The target is receptor-interacting serine/threonine-protein kinase 1-like isoform X1 from the sea cucumber Stichopus japonicus, possibly just one domain of it.

Target sequence: MAAIQPGKCHLQRSVIQMESKQSAVVKNPCLQDSHDEVVDEKVLQDIAPEIASERKKVARNLGFKAHEIDIIEADHDGAGKGGITETAYQMLIKWKSSKGGQATIGTLSNALEKAGLKNVAEKVKSNIR

The binder is an antibody Fv with a heavy chain (HC) and a light chain (LC), each numbered sequentially.

Starting binder: VH: QVQLQQSGPELVRPGVSVKISCKGSGYSSINRNMHWVKQSHAKSLEWIGVFYPSEDEINYNQKFKGRATMTVDKSSSTAYMELARLTSEDSAIYYCARMRYFYGSGEVDNYWGQGTSVTVSS VL: DIVLTQSPASLAVSLGQRATISCRASESVDFFDRDYLNWFQQKPGQPPKLLISAANIRASGVPARFIGSGSGTDFSLNIHPVEEDDTAMYFCQQSASEQITFGGGTKLEIK

Predicted complex (target, then binder):
Amino acid sequence: MAAIQPGKCHLQRSVIQMESKQSAVVKNPCLQDSHDEVVDEKVLQDIAPEIASERKKVARNLGFKAHEIDIIEADHDGAGKGGITETAYQMLIKWKSSKGGQATIGTLSNALEKAGLKNVAEKVKSNIR
Amino acid sequence: QVQLQQSGPELVRPGVSVKISCKGSGYSSINRNMHWVKQSHAKSLEWIGVFYPSEDEINYNQKFKGRATMTVDKSSSTAYMELARLTSEDSAIYYCARMRYFYGSGEVDNYWGQGTSVTVSS
Amino acid sequence: DIVLTQSPASLAVSLGQRATISCRASESVDFFDRDYLNWFQQKPGQPPKLLISAANIRASGVPARFIGSGSGTDFSLNIHPVEEDDTAMYFCQQSASEQITFGGGTKLEIK
Repeated sequence: MAAIQPGKCHLQRSVIQMESKQSAVVKNPCLQDSHDEVVDEKVLQDIAPEIASERKKVARNLGFKAHEIDIIEADHDGAGKGGITETAYQMLIKWKSSKGGQATIGTLSNALEKAGLKNVAEKVKSNIR
Repeated sequence: QVQLQQSGPELVRPGVSVKISCKGSGYSSINRNMHWVKQSHAKSLEWIGVFYPSEDEINYNQKFKGRATMTVDKSSSTAYMELARLTSEDSAIYYCARMRYFYGSGEVDNYWGQGTSVTVSS
Repeated sequence: DIVLTQSPASLAVSLGQRATISCRASESVDFFDRDYLNWFQQKPGQPPKLLISAANIRASGVPARFIGSGSGTDFSLNIHPVEEDDTAMYFCQQSASEQITFGGGTKLEIK
């Protein structure tokens, strides 16, 4: 009995007992939902320029407190020509580091949408192309 | 040059409120953090809170939460701190301050008001 | 709250000698691999002034004879050689927590 999940992915993985009587049943790609997958650092680097002007709002939506945002701002203020872009990247990397397995695409895309960055949120959700 | 000018000394009775002003000049932007600090007669320093203008948030020392109220008037570049229900233990010098080191650029906000003396006498 | 304990409370040092002030934190002041332990100087009749940030980084204009050191929970401010103008109160302060705290202060006098 094999079940092919619809295209919706979640953190909770369905346990699928495979061995359908149909031949050629592709193993259900009930991958972790792309929303449950931990965000790759490359994605964070790619979106940093696009969120830079809203970086503090994104950081708040990701759970940073005001004093933590202030610290990160001060730590990376004036860093080269990529100033606010590098600061935005550092906020995202520190978020990923602090959340570990909870630093998911779903969490990031939700934080981006709440900051008014729906176009960036869509890029994160469809990051594969 | 940045200057923080505070309101003058206050002599008040117990149970009333005091509202201290802190007017910035030189940098007219209210986009930098503003701290309030109490210094008692024993010279100890006690942080009251900070206003984060970018987040439009205030973080209070828990000891002062509910008694201290911090506000900002952006049009006049003036920050305010009001302390309610004063007792003799509130007799102190109160400072507004910008005290931030920026590690990337090496820039330093190291600007304190001259202090406002508050005396609570019965 | 993170409690900062300074010692000594008072220190008298001969001109040209070394002054050492310690600050112990009740818990780590680390935030993403930086110790947010700062030092302030307050001369008589003046507001405090930032001397040292992040344990060991001198603020602009602070002479090289002021040296901050330490990590984790144990920090020190070293002043060598001590000059007459160094008569002041010295405070450590932590900014790693959302509840900012100061040490109790150390009075330095030049004898």

The site is mostly helical. It centres on target A66 to D77, a stretch mixing acidic and nonpolar side chains, with target K56, R60, K65 and K94 nearby. All structures and binding effects here are model predictions, so experiments might show otherwise. Each step is compared with the parent, the best design so far.

## Step 1: HC E57I

Q: Would HC E57I, in CDR-H2, be considered an affinity-maturing change?

A: Yes, it is predicted to mature affinity. The glutamate only grazes target R60 and A66, whereas isoleucine rests against A66, whose methyl group probably suits a nonpolar neighbour. Elsewhere, HC E55 gains a salt bridge to target K56, and HC R100 gains one to target D77 while losing its hydrogen bond to the target D70 backbone. This variant becomes the parent.

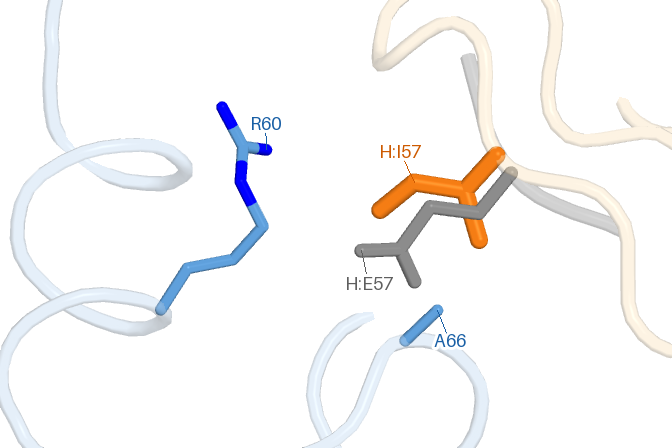
HC E57I near target R60 and A66, with the old side chain gray, the new one orange and target residues blue. Each close-up shows one of several predicted models, with close polar atoms joined by dashes; the text counts only contacts that most of the models share.

## Step 2: HC Y101V

Q: Is my colleague right that HC Y101V, in CDR-H3, binds more poorly than the parent?

A: No, predicted binding is comparable. Both side chains merely brush target A74, so the ring seems to contribute little. The parent stays.

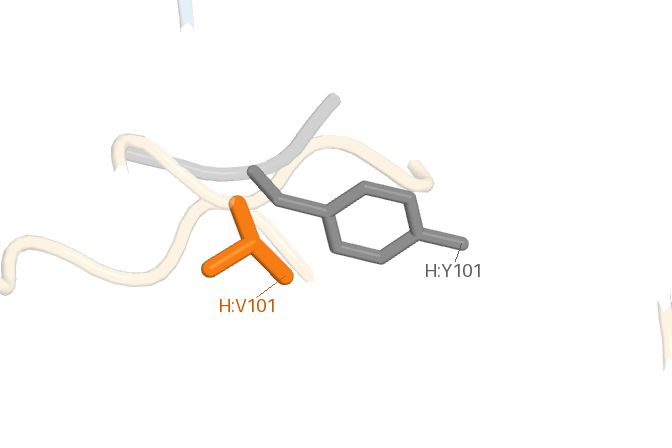
HC Y101V, with no target residue close enough to draw.

## Step 3: LC E98Q

Q: How would LC E98Q, in CDR-L3, change the interaction?

A: It is predicted to weaken it. Glutamine keeps the contact and backbone hydrogen bond with target H67 but loses the salt bridge to target K65. The side chains are similar in shape, which points to the missing charge. E98 is kept.

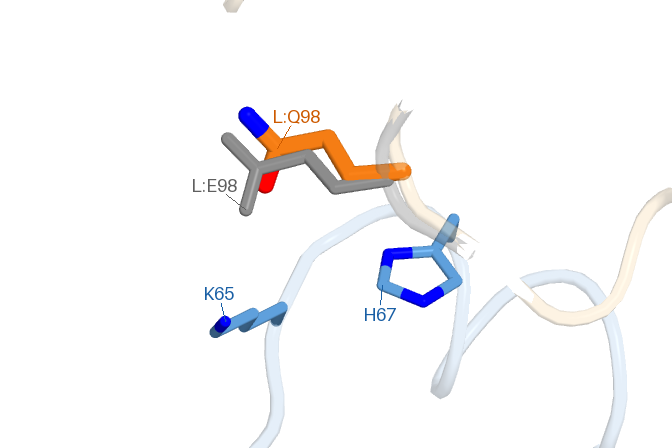
LC E98Q beside target K65 and H67.

## Step 4: LC F32Y and S95N

Q: Would LC F32Y together with LC S95N mature affinity?

A: No, the pair is expected to erode it. In CDR-L1, F32 lies against target F64, K94 and S98, while tyrosine retains only K94. Its hydroxyl may fit poorly there. Position 95 stays at the fringe of target H67 and I71, though its share of the loss cannot be separated. Neither substitution is kept.

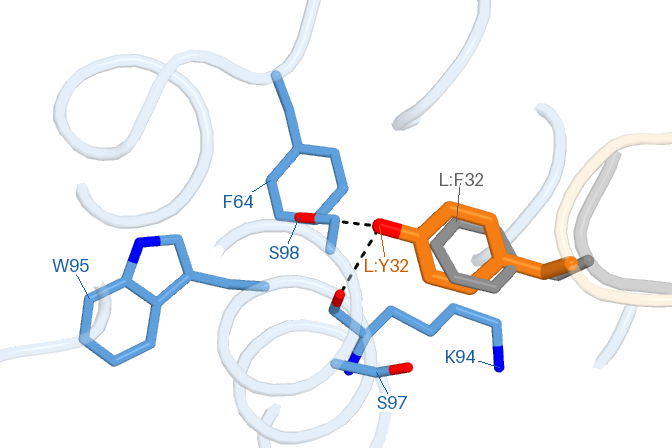
LC F32Y with target F64, K94, W95, S97 and S98.

## Step 5: LC R34F

Q: My colleague thinks LC R34F, in CDR-L1, binds more poorly than the parent. Is that so?

A: Yes, predicted binding is far poorer. Arginine forms a salt bridge with target D75, which phenylalanine cannot do. That loss is a plausible cause, but the variant cannot be placed reliably on the target, so its contacts are unknown. R34 stays.

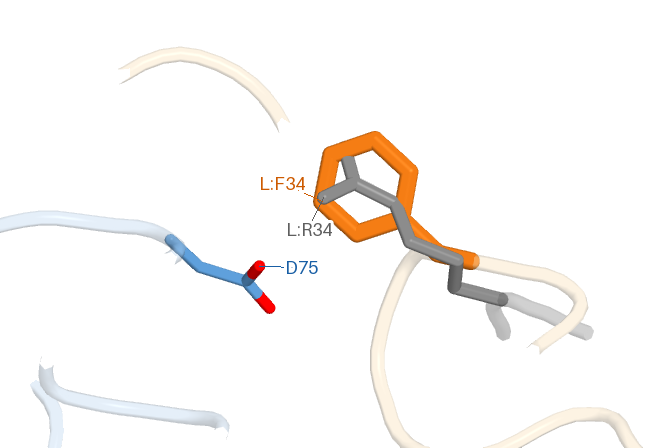
LC R34F near target D75.

## Step 6: HC S29F and E55M

Q: How would HC S29F with HC E55M change the interaction?

A: The pair is predicted to strengthen it. Methionine gives up the glutamate's salt bridge to target K56, but still lies along K56 and R60 and also reaches target A66 and I69. A flexible, nonpolar chain may suit this patch. Position 29, in CDR-H1, has no lasting target contact either way, yet an indirect contribution is possible. Both substitutions enter the parent.

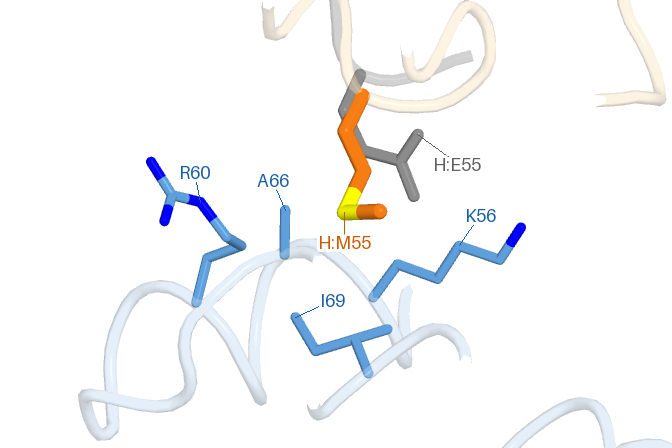
HC E55M among target K56, R60, A66 and I69.

## Step 7: HC I57W and LC R34N

Q: Would HC I57W plus LC R34N count as affinity maturation?

A: No, predicted affinity falls sharply. In the parent, I57 sits against target R60 and A66, and R34 only skims target D75. Tryptophan may be too bulky, and asparagine removes a positive charge near an acid. With no dependable modelled arrangement, neither can be singled out. Both are dropped.

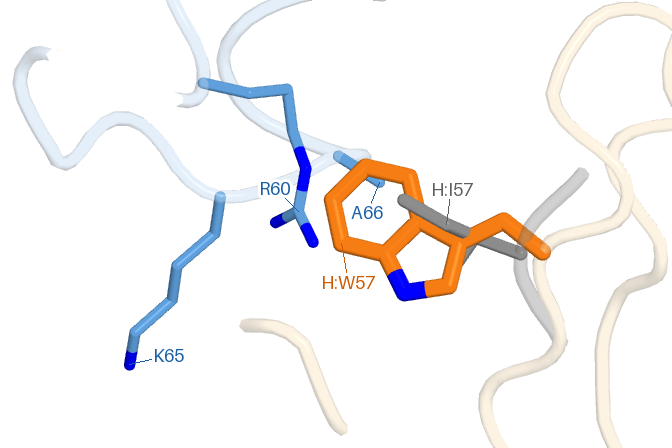
HC I57W, laid onto the parent's pose, with target R60, K65 and A66.

## Step 8: HC Y52F and M55I

Q: Does HC Y52F with HC M55I bind more poorly, as my colleague suspects?

A: Yes, much more poorly in the prediction. Phenylalanine preserves the tyrosine's contacts with target A66, H67 and D70. Isoleucine keeps target K56 but loses R60, A66 and I69, and LC Y36 loses its hydrogen bond to target D75. The shorter, branched chain may lack methionine's reach, although the missing tyrosine hydroxyl could also matter. The parent stands.

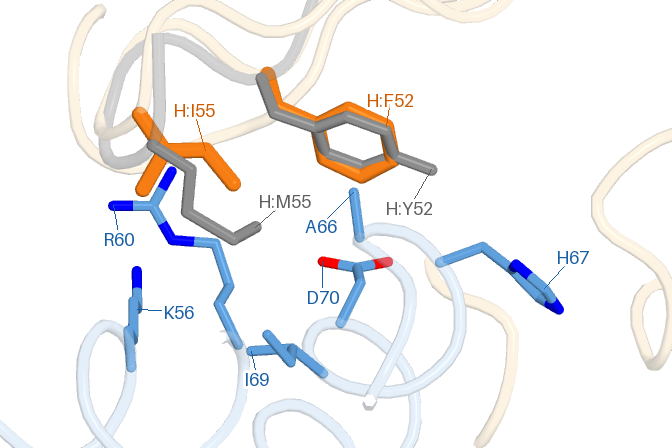
HC M55I and Y52F with target K56, R60, A66, H67, I69 and D70.

## Step 9: HC Y101F and G104S

Q: What would HC Y101F and HC G104S do to the interaction?

A: They likely would not change it, according to the model. Either ring at 101 only grazes target A74. Glycine 104 has no consistent contact in this parent, and serine just skirts target A74, D75 and H76. Neither is carried forward.

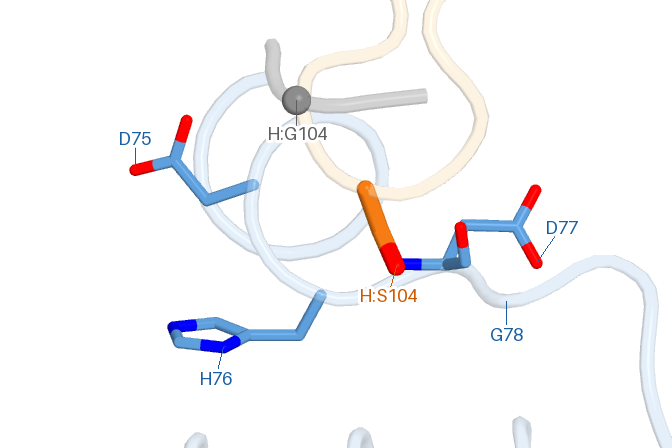
HC G104S, with the old binder laid onto the new pose, near target D75, H76, D77 and G78.

## Step 10: HC R100I

Q: Is HC R100I, in CDR-H3, an affinity-maturing change?

A: No, it is predicted to erode affinity severely. Arginine touches target A74 and pairs with D77, while isoleucine holds no stable contact. New contacts from HC Y101 and Y103 do not compensate, suggesting that this acidic surface needs a positive partner. The substitution is discarded.

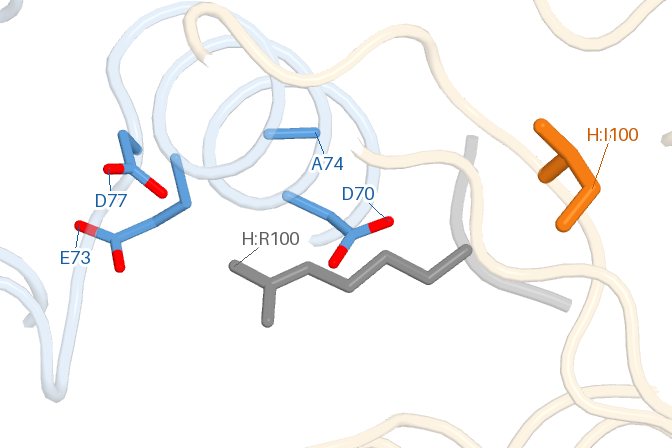
HC R100I facing target D70, E73, A74 and D77.

## Step 11: HC F102Y and LC F31M

Q: My colleague expects HC F102Y with LC F31M to bind more poorly. Do you agree?

A: No, computed binding is comparable. Tyrosine adds target D77 to the existing A74 contact. Methionine keeps target E68 and I71 but loses I72, while LC F32 moves against these same residues. The shifts may balance out, and the parent is unchanged.

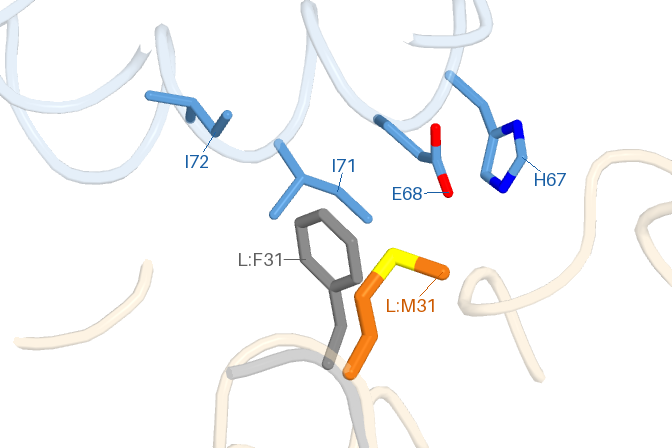
LC F31M with target H67, E68, I71 and I72.

## Step 12: HC R100K and LC F31L

Q: How would HC R100K and LC F31L change the interaction?

A: They are predicted to strengthen it. Where arginine pairs with target D77, lysine engages target D70 through a salt bridge and a hydrogen bond to its backbone. Leucine makes lighter contact than phenylalanine around target E68 and I71. Meanwhile, LC F32 gains target F64, HC Y103 gains a backbone hydrogen bond with target A74, and LC Y36 loses its bond to target D75. Lysine's fit may explain the gain, but it is not tested alone. Both substitutions join the parent.

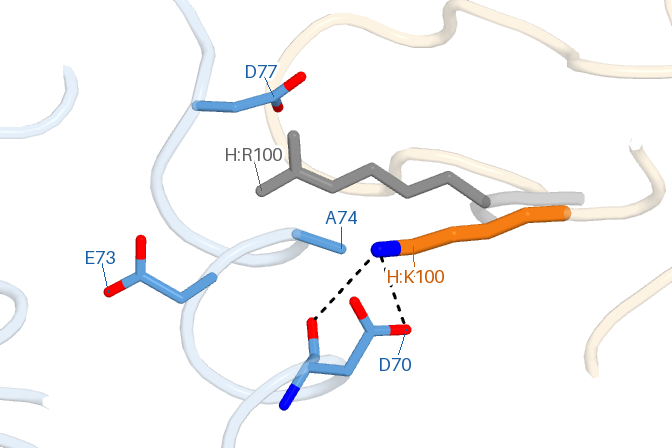
HC R100K facing target D70, E73, A74 and D77.

## Step 13: HC G104R and LC S95G

Q: Would HC G104R with LC S95G mature affinity?

A: No, modelled affinity declines. Arginine replaces glycine's backbone hydrogen bond to target A74 with bonds to the A74 and D75 backbone, but brings positive charge near target K81. HC K100 also loses some of its hold on target D70. Either effect could hurt, as could added flexibility at LC 95, which remains peripheral. Neither substitution is kept.

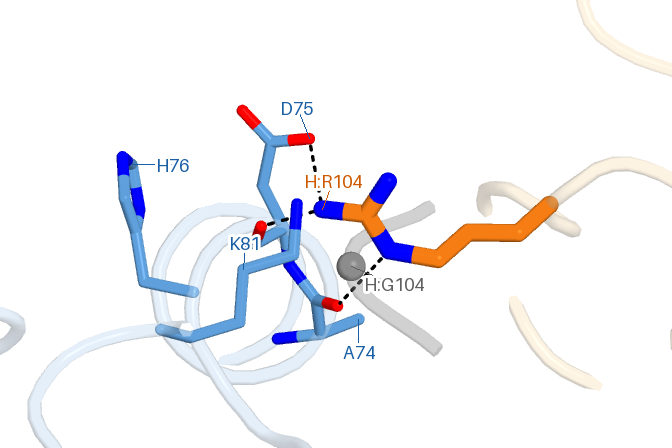
HC G104R, with the old binder laid onto the new pose, near target A74, D75, H76 and K81.

## Step 14: LC E98H

Q: Is it true, as my colleague thinks, that LC E98H binds more poorly?

A: Yes, the prediction agrees. Histidine touches target H67 and makes a backbone hydrogen bond to it, but loses target K65. As with glutamine, the missing salt bridge is the likely cost. E98 remains.

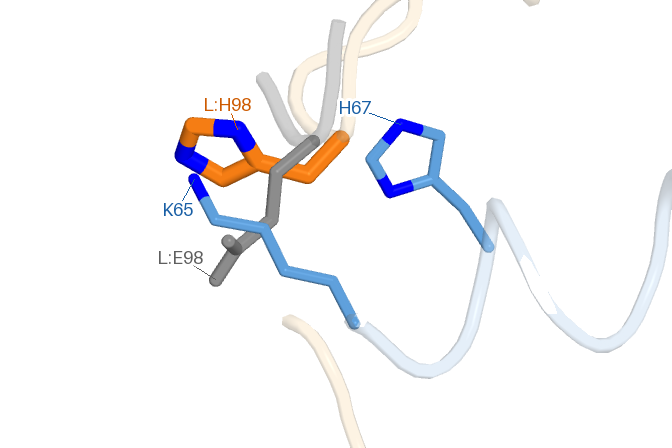
LC E98H beside target K65 and H67.

## Step 15: LC E98Y

Q: How would LC E98Y affect the interaction?

A: It is predicted to weaken it greatly. Tyrosine cannot form glutamate's salt bridge to target K65, and its bulk may add a further penalty. That is uncertain, since the model finds no trustworthy binding arrangement. The parent is retained.

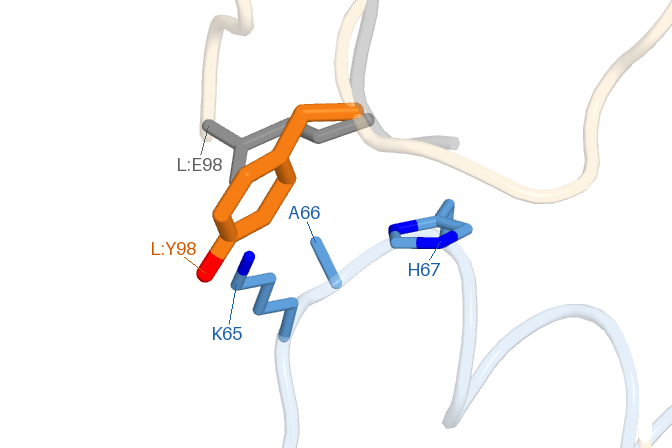
LC E98Y, laid onto the parent's pose, with target K65, A66 and H67.

## Step 16: LC L31F and Y36L

Q: Would LC L31F plus LC Y36L be affinity-maturing?

A: No, the pair is expected to erode affinity. Phenylalanine regains target E68, I71 and I72, and leucine at 36 still touches I71. However, HC K100 switches from target D70 to D77, which may outweigh the added packing. Which substitution drives this is unclear, and both are dropped.

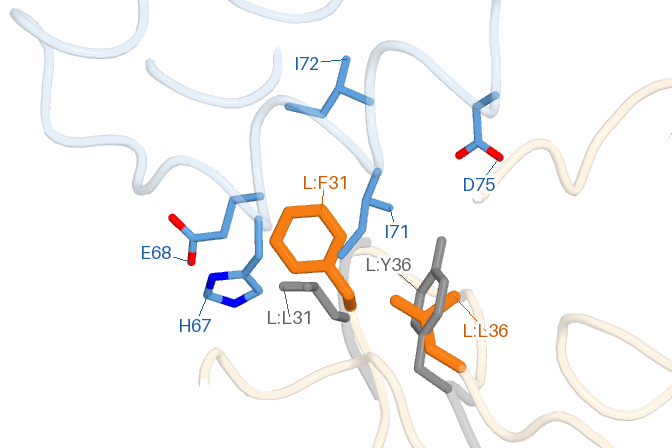
LC L31F and Y36L with target H67, E68, I71, I72 and D75.

## Step 17: HC S54E

Q: Would my colleague be right that HC S54E, in CDR-H2, binds more poorly?

A: No, predicted binding is comparable. Serine rests against target K56. Glutamate forms a salt bridge with it but also approaches target E73, so attraction and repulsion may cancel. S54 stays.

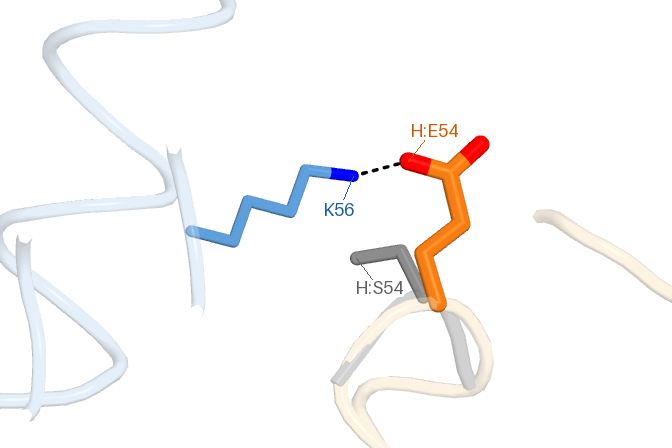
HC S54E beside target K56.

## The resulting design

The best design comes from step 12 and carries HC S29F, E55M, E57I and R100K with LC F31L. It is predicted to bind far better than the start, with a confidently modelled interface.

Final binder: VH: QVQLQQSGPELVRPGVSVKISCKGSGYSFINRNMHWVKQSHAKSLEWIGVFYPSMDIINYNQKFKGRATMTVDKSSSTAYMELARLTSEDSAIYYCARMKYFYGSGEVDNYWGQGTSVTVSS VL: DIVLTQSPASLAVSLGQRATISCRASESVDLFDRDYLNWFQQKPGQPPKLLISAANIRASGVPARFIGSGSGTDFSLNIHPVEEDDTAMYFCQQSASEQITFGGGTKLEIK

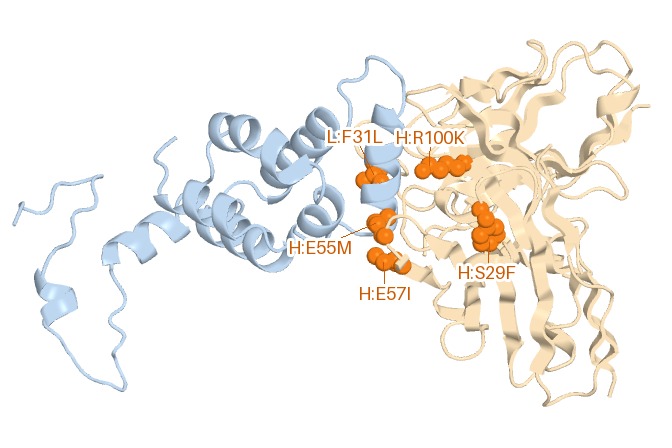
The final complex, with the target pale blue, the binder pale orange and side chains that differ from the start as orange spheres.

## What the target wants

The predictions favor a positive side chain at HC 100, with lysine facing target D70 in the best design, along with arginine at LC 34 for target D75 and glutamate at LC 98 for target K65. They also favor nonpolar cover around target A66 and I69, from a long, flexible methionine at HC 55 and a compact isoleucine at HC 57. Aromatic HC Y52 lies over target A66, H67 and D70, and LC F32 spans target F64, I71, I72 and K94. HC Y103 and G104 hold target A74 through their backbones, while HC 101 tolerates different side chains.

The predictions argue against neutralizing HC 100, LC 34 or LC 98. Tryptophan at HC 57, isoleucine at HC 55, tyrosine at LC 32 and arginine at HC 104 also warrant caution, though each is tested only in a pair. A new salt bridge may bring no predicted gain when a like charge sits close by.